# Nanobody variants against an Actinomycetota mRNA interferase

Target, an mRNA interferase from Actinomycetota: MASELRRGSVLWAELDPVRGREQSGRRPVLVVAGDLYLEQADTLAIVVPATTNDRGWPNHVPLSGPGLTLPTRTLAMTEQPRTITRERLFDHAGMVDAATMREVDRWLRDFLGLAGA

Starting nanobody, numbered sequentially along the chain: QVQLQESGGGLVQPGGSLRLSCSASGSISSNYRVGWYRQALGKQRELVANIISSGITYYIDSVKGRFTISRDNAKNMVYLQMNSLKPEDTAVYFCNAALRRDPYSGNFDDYWGQGTQVTVSS

The two are predicted to dock like this:
Amino acid sequence: MASELRRGSVLWAELDPVRGREQSGRRPVLVVAGDLYLEQADTLAIVVPATTNDRGWPNHVPLSGPGLTLPTRTLAMTEQPRTITRERLFDHAGMVDAATMREVDRWLRDFLGLAGA
Amino acid sequence: QVQLQESGGGLVQPGGSLRLSCSASGSISSNYRVGWYRQALGKQRELVANIISSGITYYIDSVKGRFTISRDNAKNMVYLQMNSLKPEDTAVYFCNAALRRDPYSGNFDDYWGQGTQVTVSS
């Protein structure tokens, strides 16, 4: 059962209200917080929002994994990590596979300046 | 379409316990979020706790450790166990359900019950 809130979970979330160029509305999010964070900060999650608008940017990583219930091709926008409260979560849509997470991790490491990590 | 009905409210002394129930009529999928909200006299309605179909829960700080939300999918029931009740918990408590409108979008419909009064008084 891939229903737990873990790194790699995909859920629908409400991202209103927003500021500036933040992504808004009810959309899929990919959990990128680690297990220790999720255990310790039990009201929060660090996520990246996802979009169906494929503009060909290499840092927009397609979500892939067995059991994902997303109806259309959906891409994680790895440049927009965001902390949200778990209050915003609606619906669990499955888990991404390890290859997807490795690609997401590569982009997050670059954007967060975590050289060698 | 879903209709929600709360029960289990009443008058209780400080430190006491109540268990609120919310029954849902109609077809419910596993892809919904159910929550309890409360509204005290003269105040805005506020979230108390919610639970999504996968069992992930959220509580506001003022009730954390005292209240427990749970669900029984076989009975189409959601519960709020309220322990160590305080006068500040006095309010009308409402059940809310957010259900996916269709499988192809992030659109959800919100449904609300009529509310049940909880009064904590010595």

All structures and binding effects below come from computation, and none has been measured.

## Variant 1: G55S, A98R

This variant adds a hydroxyl side chain in the binder's CDR2 and a long, positive one in CDR3. The starting nanobody has no reliable placement on the target, so neither G55 nor A98 has known partners.

Predicted affinity is lower. The variant also lacks a dependable binding mode, leaving no contacts to explain the difference. The starting design remains the parent sequence.

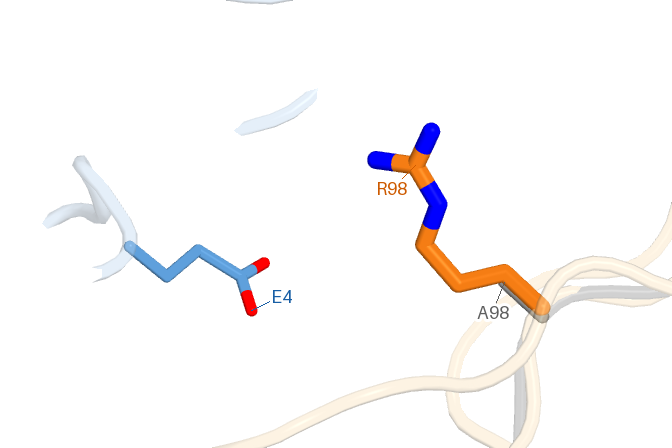
A98R near target E4, with the old side chain in gray, the new one in orange and target residues in blue. These views use one predicted model apiece and draw its polar contacts as dashes; the text counts only contacts that most of the models share.

## Variant 2: I52V, I56L, Y58N, Y104D

In CDR2, one isoleucine shrinks, another changes its branching, and a tyrosine becomes an amide. In CDR3, Y104 becomes an acid. None of the old residues has an assignable contact.

The set is expected to reduce affinity and is dropped. Its position on the target is still uncertain, so the cause is unclear.

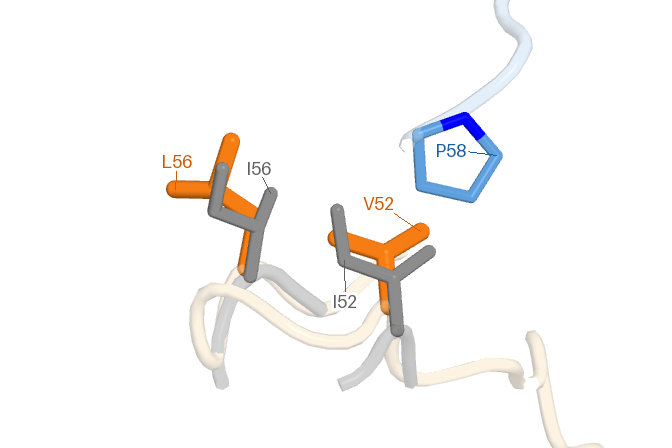
I56L and I52V, drawn with target P58.

## Variant 3: S53N, Y58F, Y104S, N107D

CDR2 gains an amide at 53 and loses the hydroxyl at 58, while CDR3 trades a ring for serine and an amide for an acid. The old residues again have no defined partners.

The result is a predicted gain, and this variant becomes the parent sequence. A credible complex now appears. Binder F58 rests against target T43, R86 and E87, and binder N53 lies against target D91, hydrogen bonding to it and to the H92 backbone. Binder S104 only grazes target P71, and D107 makes no lasting contact. Phenylalanine may suit the nonpolar portions of its three neighbors, but the four mutations share the credit.

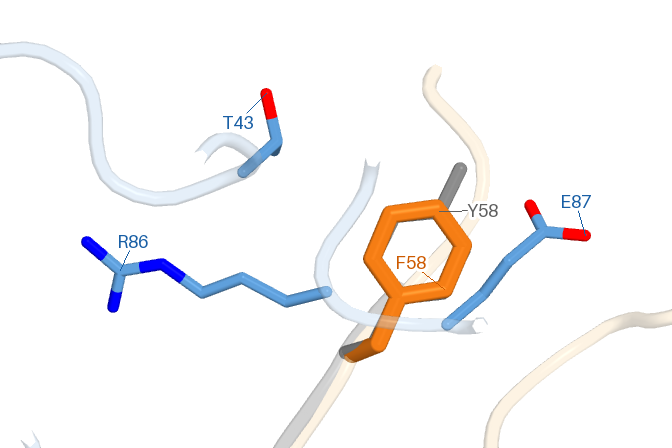
Y58F beside target T43, R86 and E87.

## Variant 4: Y32S, S54A, A98R

Binder Y32, in CDR1, has no persistent partner. S54 in CDR2 leans on target H92, and A98 in CDR3 touches target F90.

Together the mutations are predicted to impair binding, and variant 3 is kept. The model no longer settles on a placement. Arginine needs far more room than alanine and could crowd target F90, though this variant alone cannot separate the three changes.

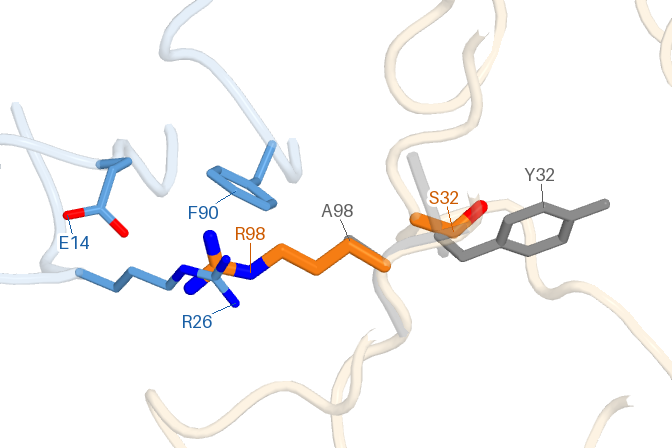
A98R and Y32S overlaid on the parent complex, with target E14, R26 and F90.

## Variant 5: N50L, D110E

Binder N50, in CDR2, hydrogen bonds to the backbone of target E87. D110, in CDR3, forms a salt bridge with target R26.

Predicted affinity is much lower, so the parent sequence stays. No reliable complex emerges. Leucine's side chain cannot hydrogen bond, and glutamate holds its charge one carbon farther out, so either mutation could upset a polar contact.

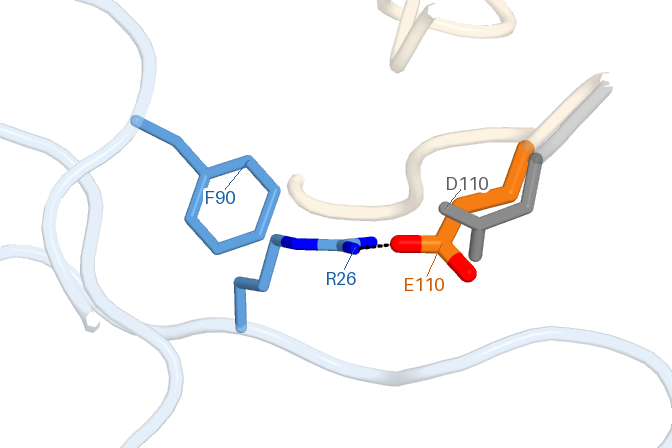
D110E with target R26 and F90.

## Variant 6: R33N, N53S, F58Y, A98L

Binder R33, in CDR1, hydrogen bonds to the backbone of target E87 and L89 and lies against F90. Binder N53 engages target D91 and H92, F58 covers target T43, R86 and E87, and A98 meets target F90.

This is a large predicted loss, and it is discarded. The binding mode becomes uncertain. Asparagine is probably too short to replace the backbone bonds of R33, but three other contact positions change with it.

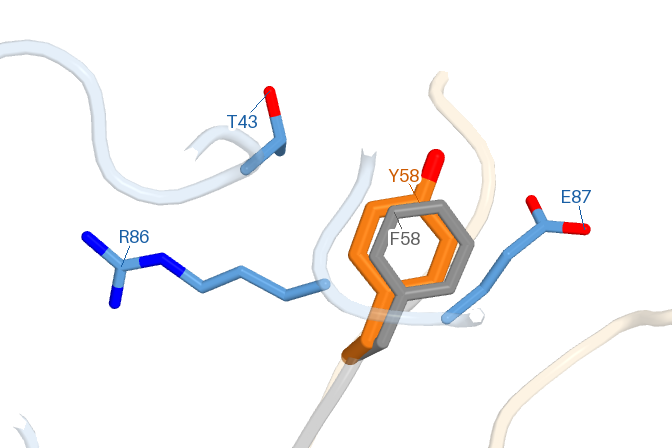
F58Y overlaid on the parent complex, with target T43, R86 and E87.

## Variant 7: Y32S, S54A

Two mutations from variant 4 return, this time with A98 unchanged. In the parent sequence, Y32 has no stable partner and S54 touches target H92.

The pair is expected to enhance affinity greatly and is carried forward. The new residues touch little: S32 brushes target D91, and A54 holds no contact. Nearby, however, binder N31 now lies against target H92 and forms a backbone-to-backbone hydrogen bond with it, while binder I52 reaches target L11. Binder N53 gives up its packing with target D91 and its bond to H92, and the backbone of binder F108 loses a bond to target R26.

The smaller side chains plausibly let CDR1 and CDR2 seat differently. Comparison with variant 4 also shows that A98R is unfavorable in this particular background.

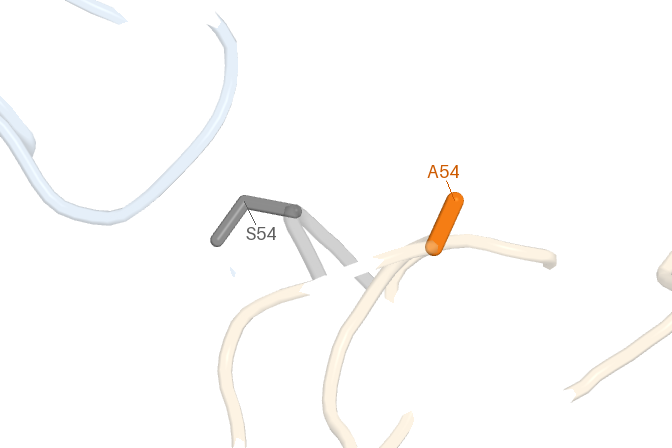
S54A, with no target residue close enough to draw.

## Variant 8: N50E, G55F, R101I

Binder N50 now makes only glancing contact with target E87. G55 in CDR2 and R101 in CDR3 have no steady partners.

Predicted affinity falls sharply, and variant 7 remains the parent sequence. The nanobody adopts another orientation, with E50 against target P58 and neither F55 nor I101 engaged. An acid at 50 may be repelled by target E87 in the earlier arrangement, although its effect is not isolated.

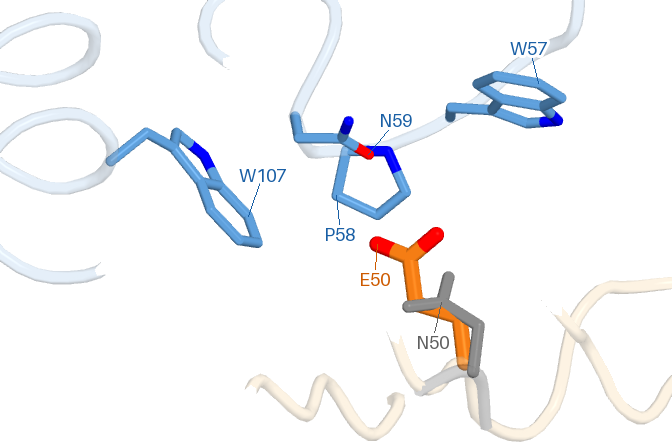
N50E with target W57, P58, N59 and W107.

## Variant 9: G55D, R100E, R101T, P103A

In CDR3, binder R100 lies against target W12 and forms a salt bridge with D91, while P103 skims target P71. Binder G55 and R101 make no lasting contacts.

These mutations are predicted to impair binding severely and are not kept. The complex loses its definition. Charge reversal at 100 is a likely contributor, since it would put an acid opposite target D91.

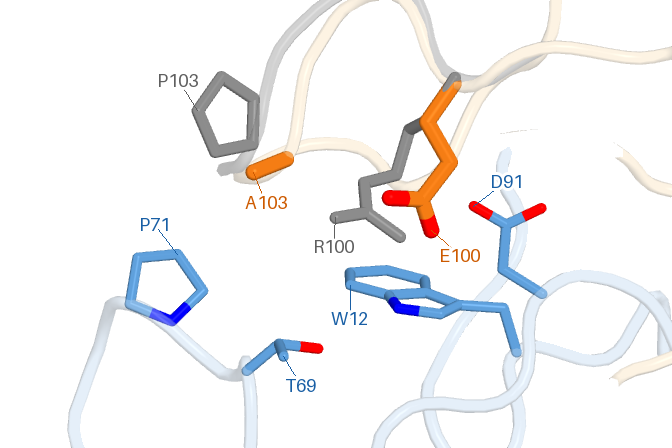
R100E and P103A overlaid on the parent complex, with target W12, T69, P71 and D91.

## Variant 10: N53S, G55S, A98R

Binder N53 is now only marginally in touch with target H92. G55 has no partner, and A98 sits against target F90.

Predicted affinity is higher, making this the new parent sequence. Binder S53 and S55 both hydrogen bond to target E4, as do the backbones of A54 and S55. Binder R98 keeps the contact with target F90 and adds a salt bridge to E14.

Hydroxyls and backbone NH groups are good partners for a carboxylate, so the CDR2 turn appears to cradle target E4. Each of these mutations appeared earlier in a variant with a predicted loss, which suggests that their value depends on the surrounding sequence.

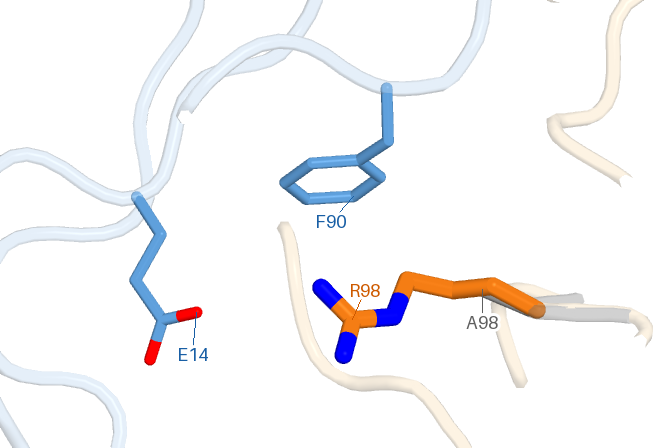
A98R with target E14 and F90.

## Variant 11: S32V, I56L

Binder S32 lightly touches target D91, and I56 in CDR2 rests on target E4 and L5.

Although both changes are modest, they bring a large predicted loss, and variant 10 stays. V32 still grazes target D91, while L56 retains only L5. Binder N31 and S53 gain hydrogen bonds to target S3, but binder I52 loses its contacts with target L11, L89 and D91. The new polar bonds apparently do not make up for that packing, and either mutation could be responsible.

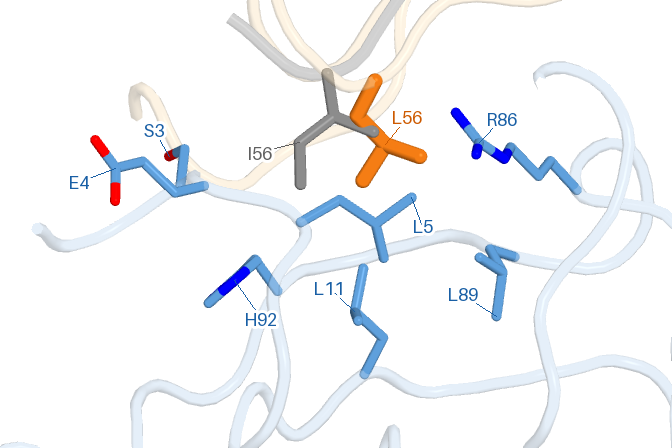
I56L among target S3, E4, L5, L11, R86, L89 and H92.

## Variant 12: R33G, S104I

Binder R33 still bonds to the backbone of target E87 and L89 and lies against F90. S104 sits at the fringe of target W12, P71 and T72.

The pair is expected to reduce affinity substantially and is rejected. No trustworthy placement remains. Glycine removes the whole arginine side chain, the likelier cause given variant 6, though added bulk at 104 may also matter.

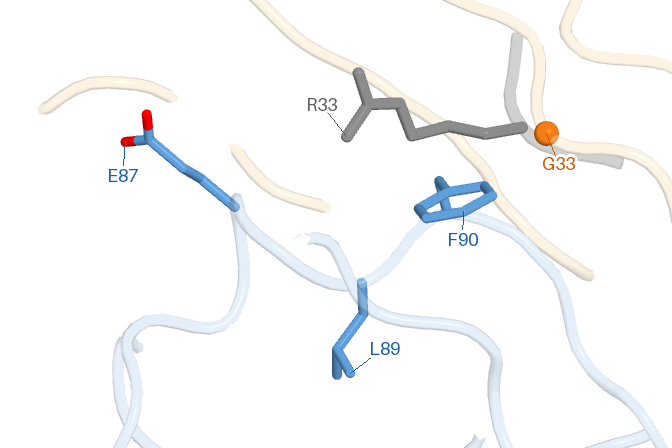
R33G with target E87, L89 and F90.

## Variant 13: D107G, D109A

Two acids leave CDR3. Binder D107 now touches and hydrogen bonds to target Q23, whereas D109 has no steady partner.

Predicted affinity drops steeply, leaving the parent sequence unchanged. The model cannot place this variant with confidence. Losing the bond to target Q23 may contribute, and glycine could also loosen the loop.

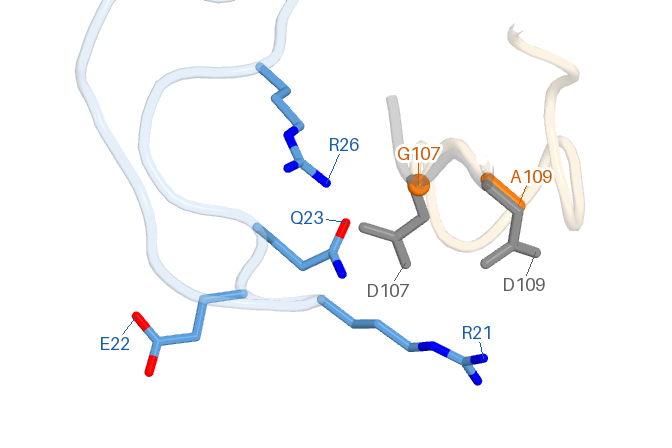
D107G and D109A overlaid on the parent complex, with target R21, E22, Q23 and R26.

## Variant 14: S32Y, I56K, R100W, R101Y

Binder S32 brushes target D91, and I56 contacts target E4 and L5. R100 lies along target W12, F90 and D91, with a salt bridge to the last. R101 is unengaged.

The outcome is a large predicted loss, and the set is dropped. The nanobody docks differently: K56 skims target P66, L68, T69 and L70, W100 meets target W12 and P71, and neither tyrosine finds a stable partner. Tryptophan offers surface for packing but cannot supply the salt bridge, one possible reason among four changes.

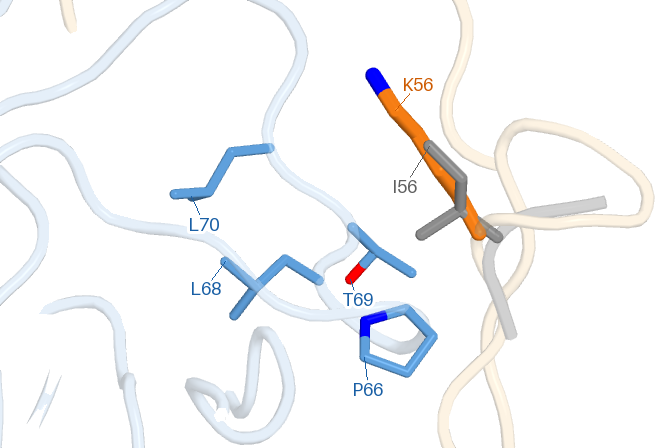
I56K with target P66, L68, T69 and L70.

## Variant 15: R33Q, D107E

Binder R33 engages target E87, L89 and F90, and D107 bonds to target Q23. Both replacements are polar, one shorter and neutral, the other longer and still acidic.

This variant is predicted to impair binding strongly and is not adopted. The nanobody shifts. Q33 touches target F90 and pairs with it backbone to backbone, but the bonds to E87 and L89 disappear, and E107 has no lasting contact. Binder I52 loses target L11, and the backbones of A54 and S55 release target E4. Side-chain reach at 33 and 107 may help hold the whole interface in register.

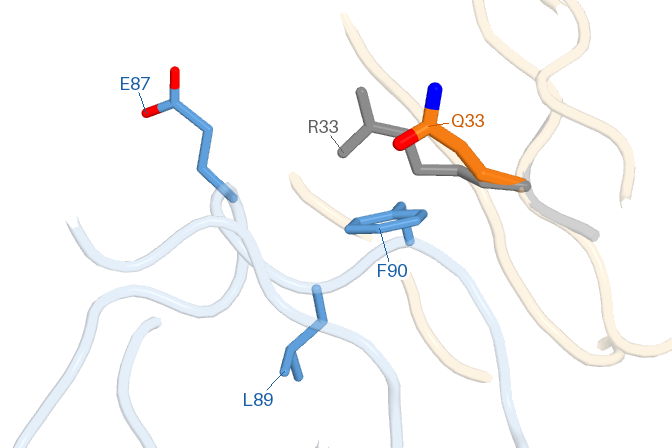
R33Q with target E87, L89 and F90.

## Variant 16: I52W, I56Y, S104Q, G106R

All four side chains grow. Binder I52 nestles among target L11, L89, F90, D91 and H92, and I56 contacts target E4 and L5. In CDR3, S104 grazes target W12, P71 and T72, and G106 grazes target W12, R26 and F90.

Predicted affinity is far lower, and the parent sequence stands. The binding mode is again unresolved. Crowding is plausible, especially around the closely surrounded position 52, and R106 would bring a positive charge near target R26.

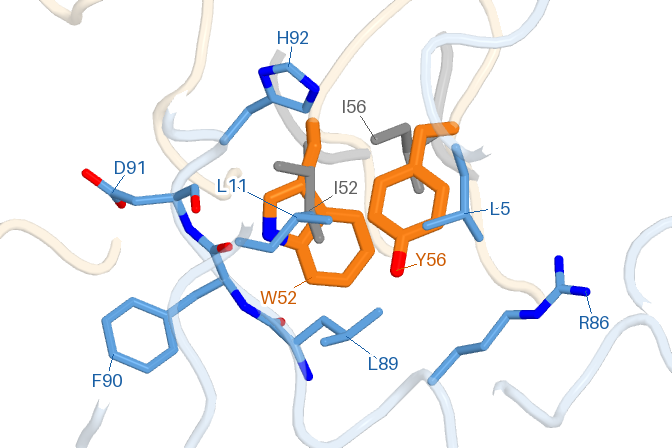
I52W and I56Y overlaid on the parent complex, with target L5, L11, R86, L89, F90, D91 and H92.

## What this target wants from a binder

Variant 10 is the best design overall: QVQLQESGGGLVQPGGSLRLSCSASGSISSNSRVGWYRQALGKQRELVANIISASITFYIDSVKGRFTISRDNAKNMVYLQMNSLKPEDTAVYFCNARLRRDPSSGDFDDYWGQGTQVTVSS

It carries Y32S, S54A, G55S, Y58F, A98R, Y104S and N107D, with position 53 back at serine. Its modelled interface is confident, and its predicted affinity is far higher than that of the start.

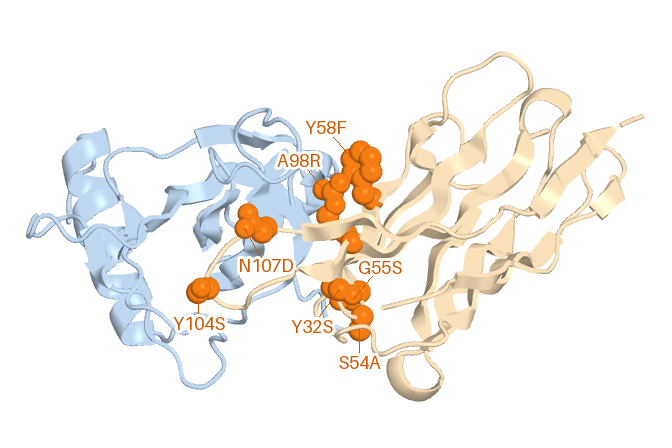
The final complex, with the target in pale blue, the binder in pale orange and side chains that differ from the start as orange spheres.

The predictions favor a binder that covers target residues E87 to H92. Target F90 is the hub, contacted by binder R33, I52, R98, R100 and F108. The arginines combine packing with polar reach: R33 to the target's E87 and L89 backbone, R98 to target E14, and R100 to target D91. The backbone of binder N31 pairs with that of target H92.

For packing, the predictions favor isoleucine at binder 52 against target L11 and L89, isoleucine at 56 against target L5, and phenylalanine at 58 against target T43, R86 and E87. They also favor small residues at 32 and 54, serines at 53 and 55 for target E4, and aspartate at 107 for target Q23. In the framework, binder L47 touches target E87, and K64 forms a salt bridge with target D42.

The predictions disfavor variants that replace R33, R100 or D107, enlarge positions 32 or 52, or put an acid opposite target E87 or D91. Because mutations always came in groups, these preferences are inferences, and A98R shows that a mutation's predicted value can depend on its neighbors.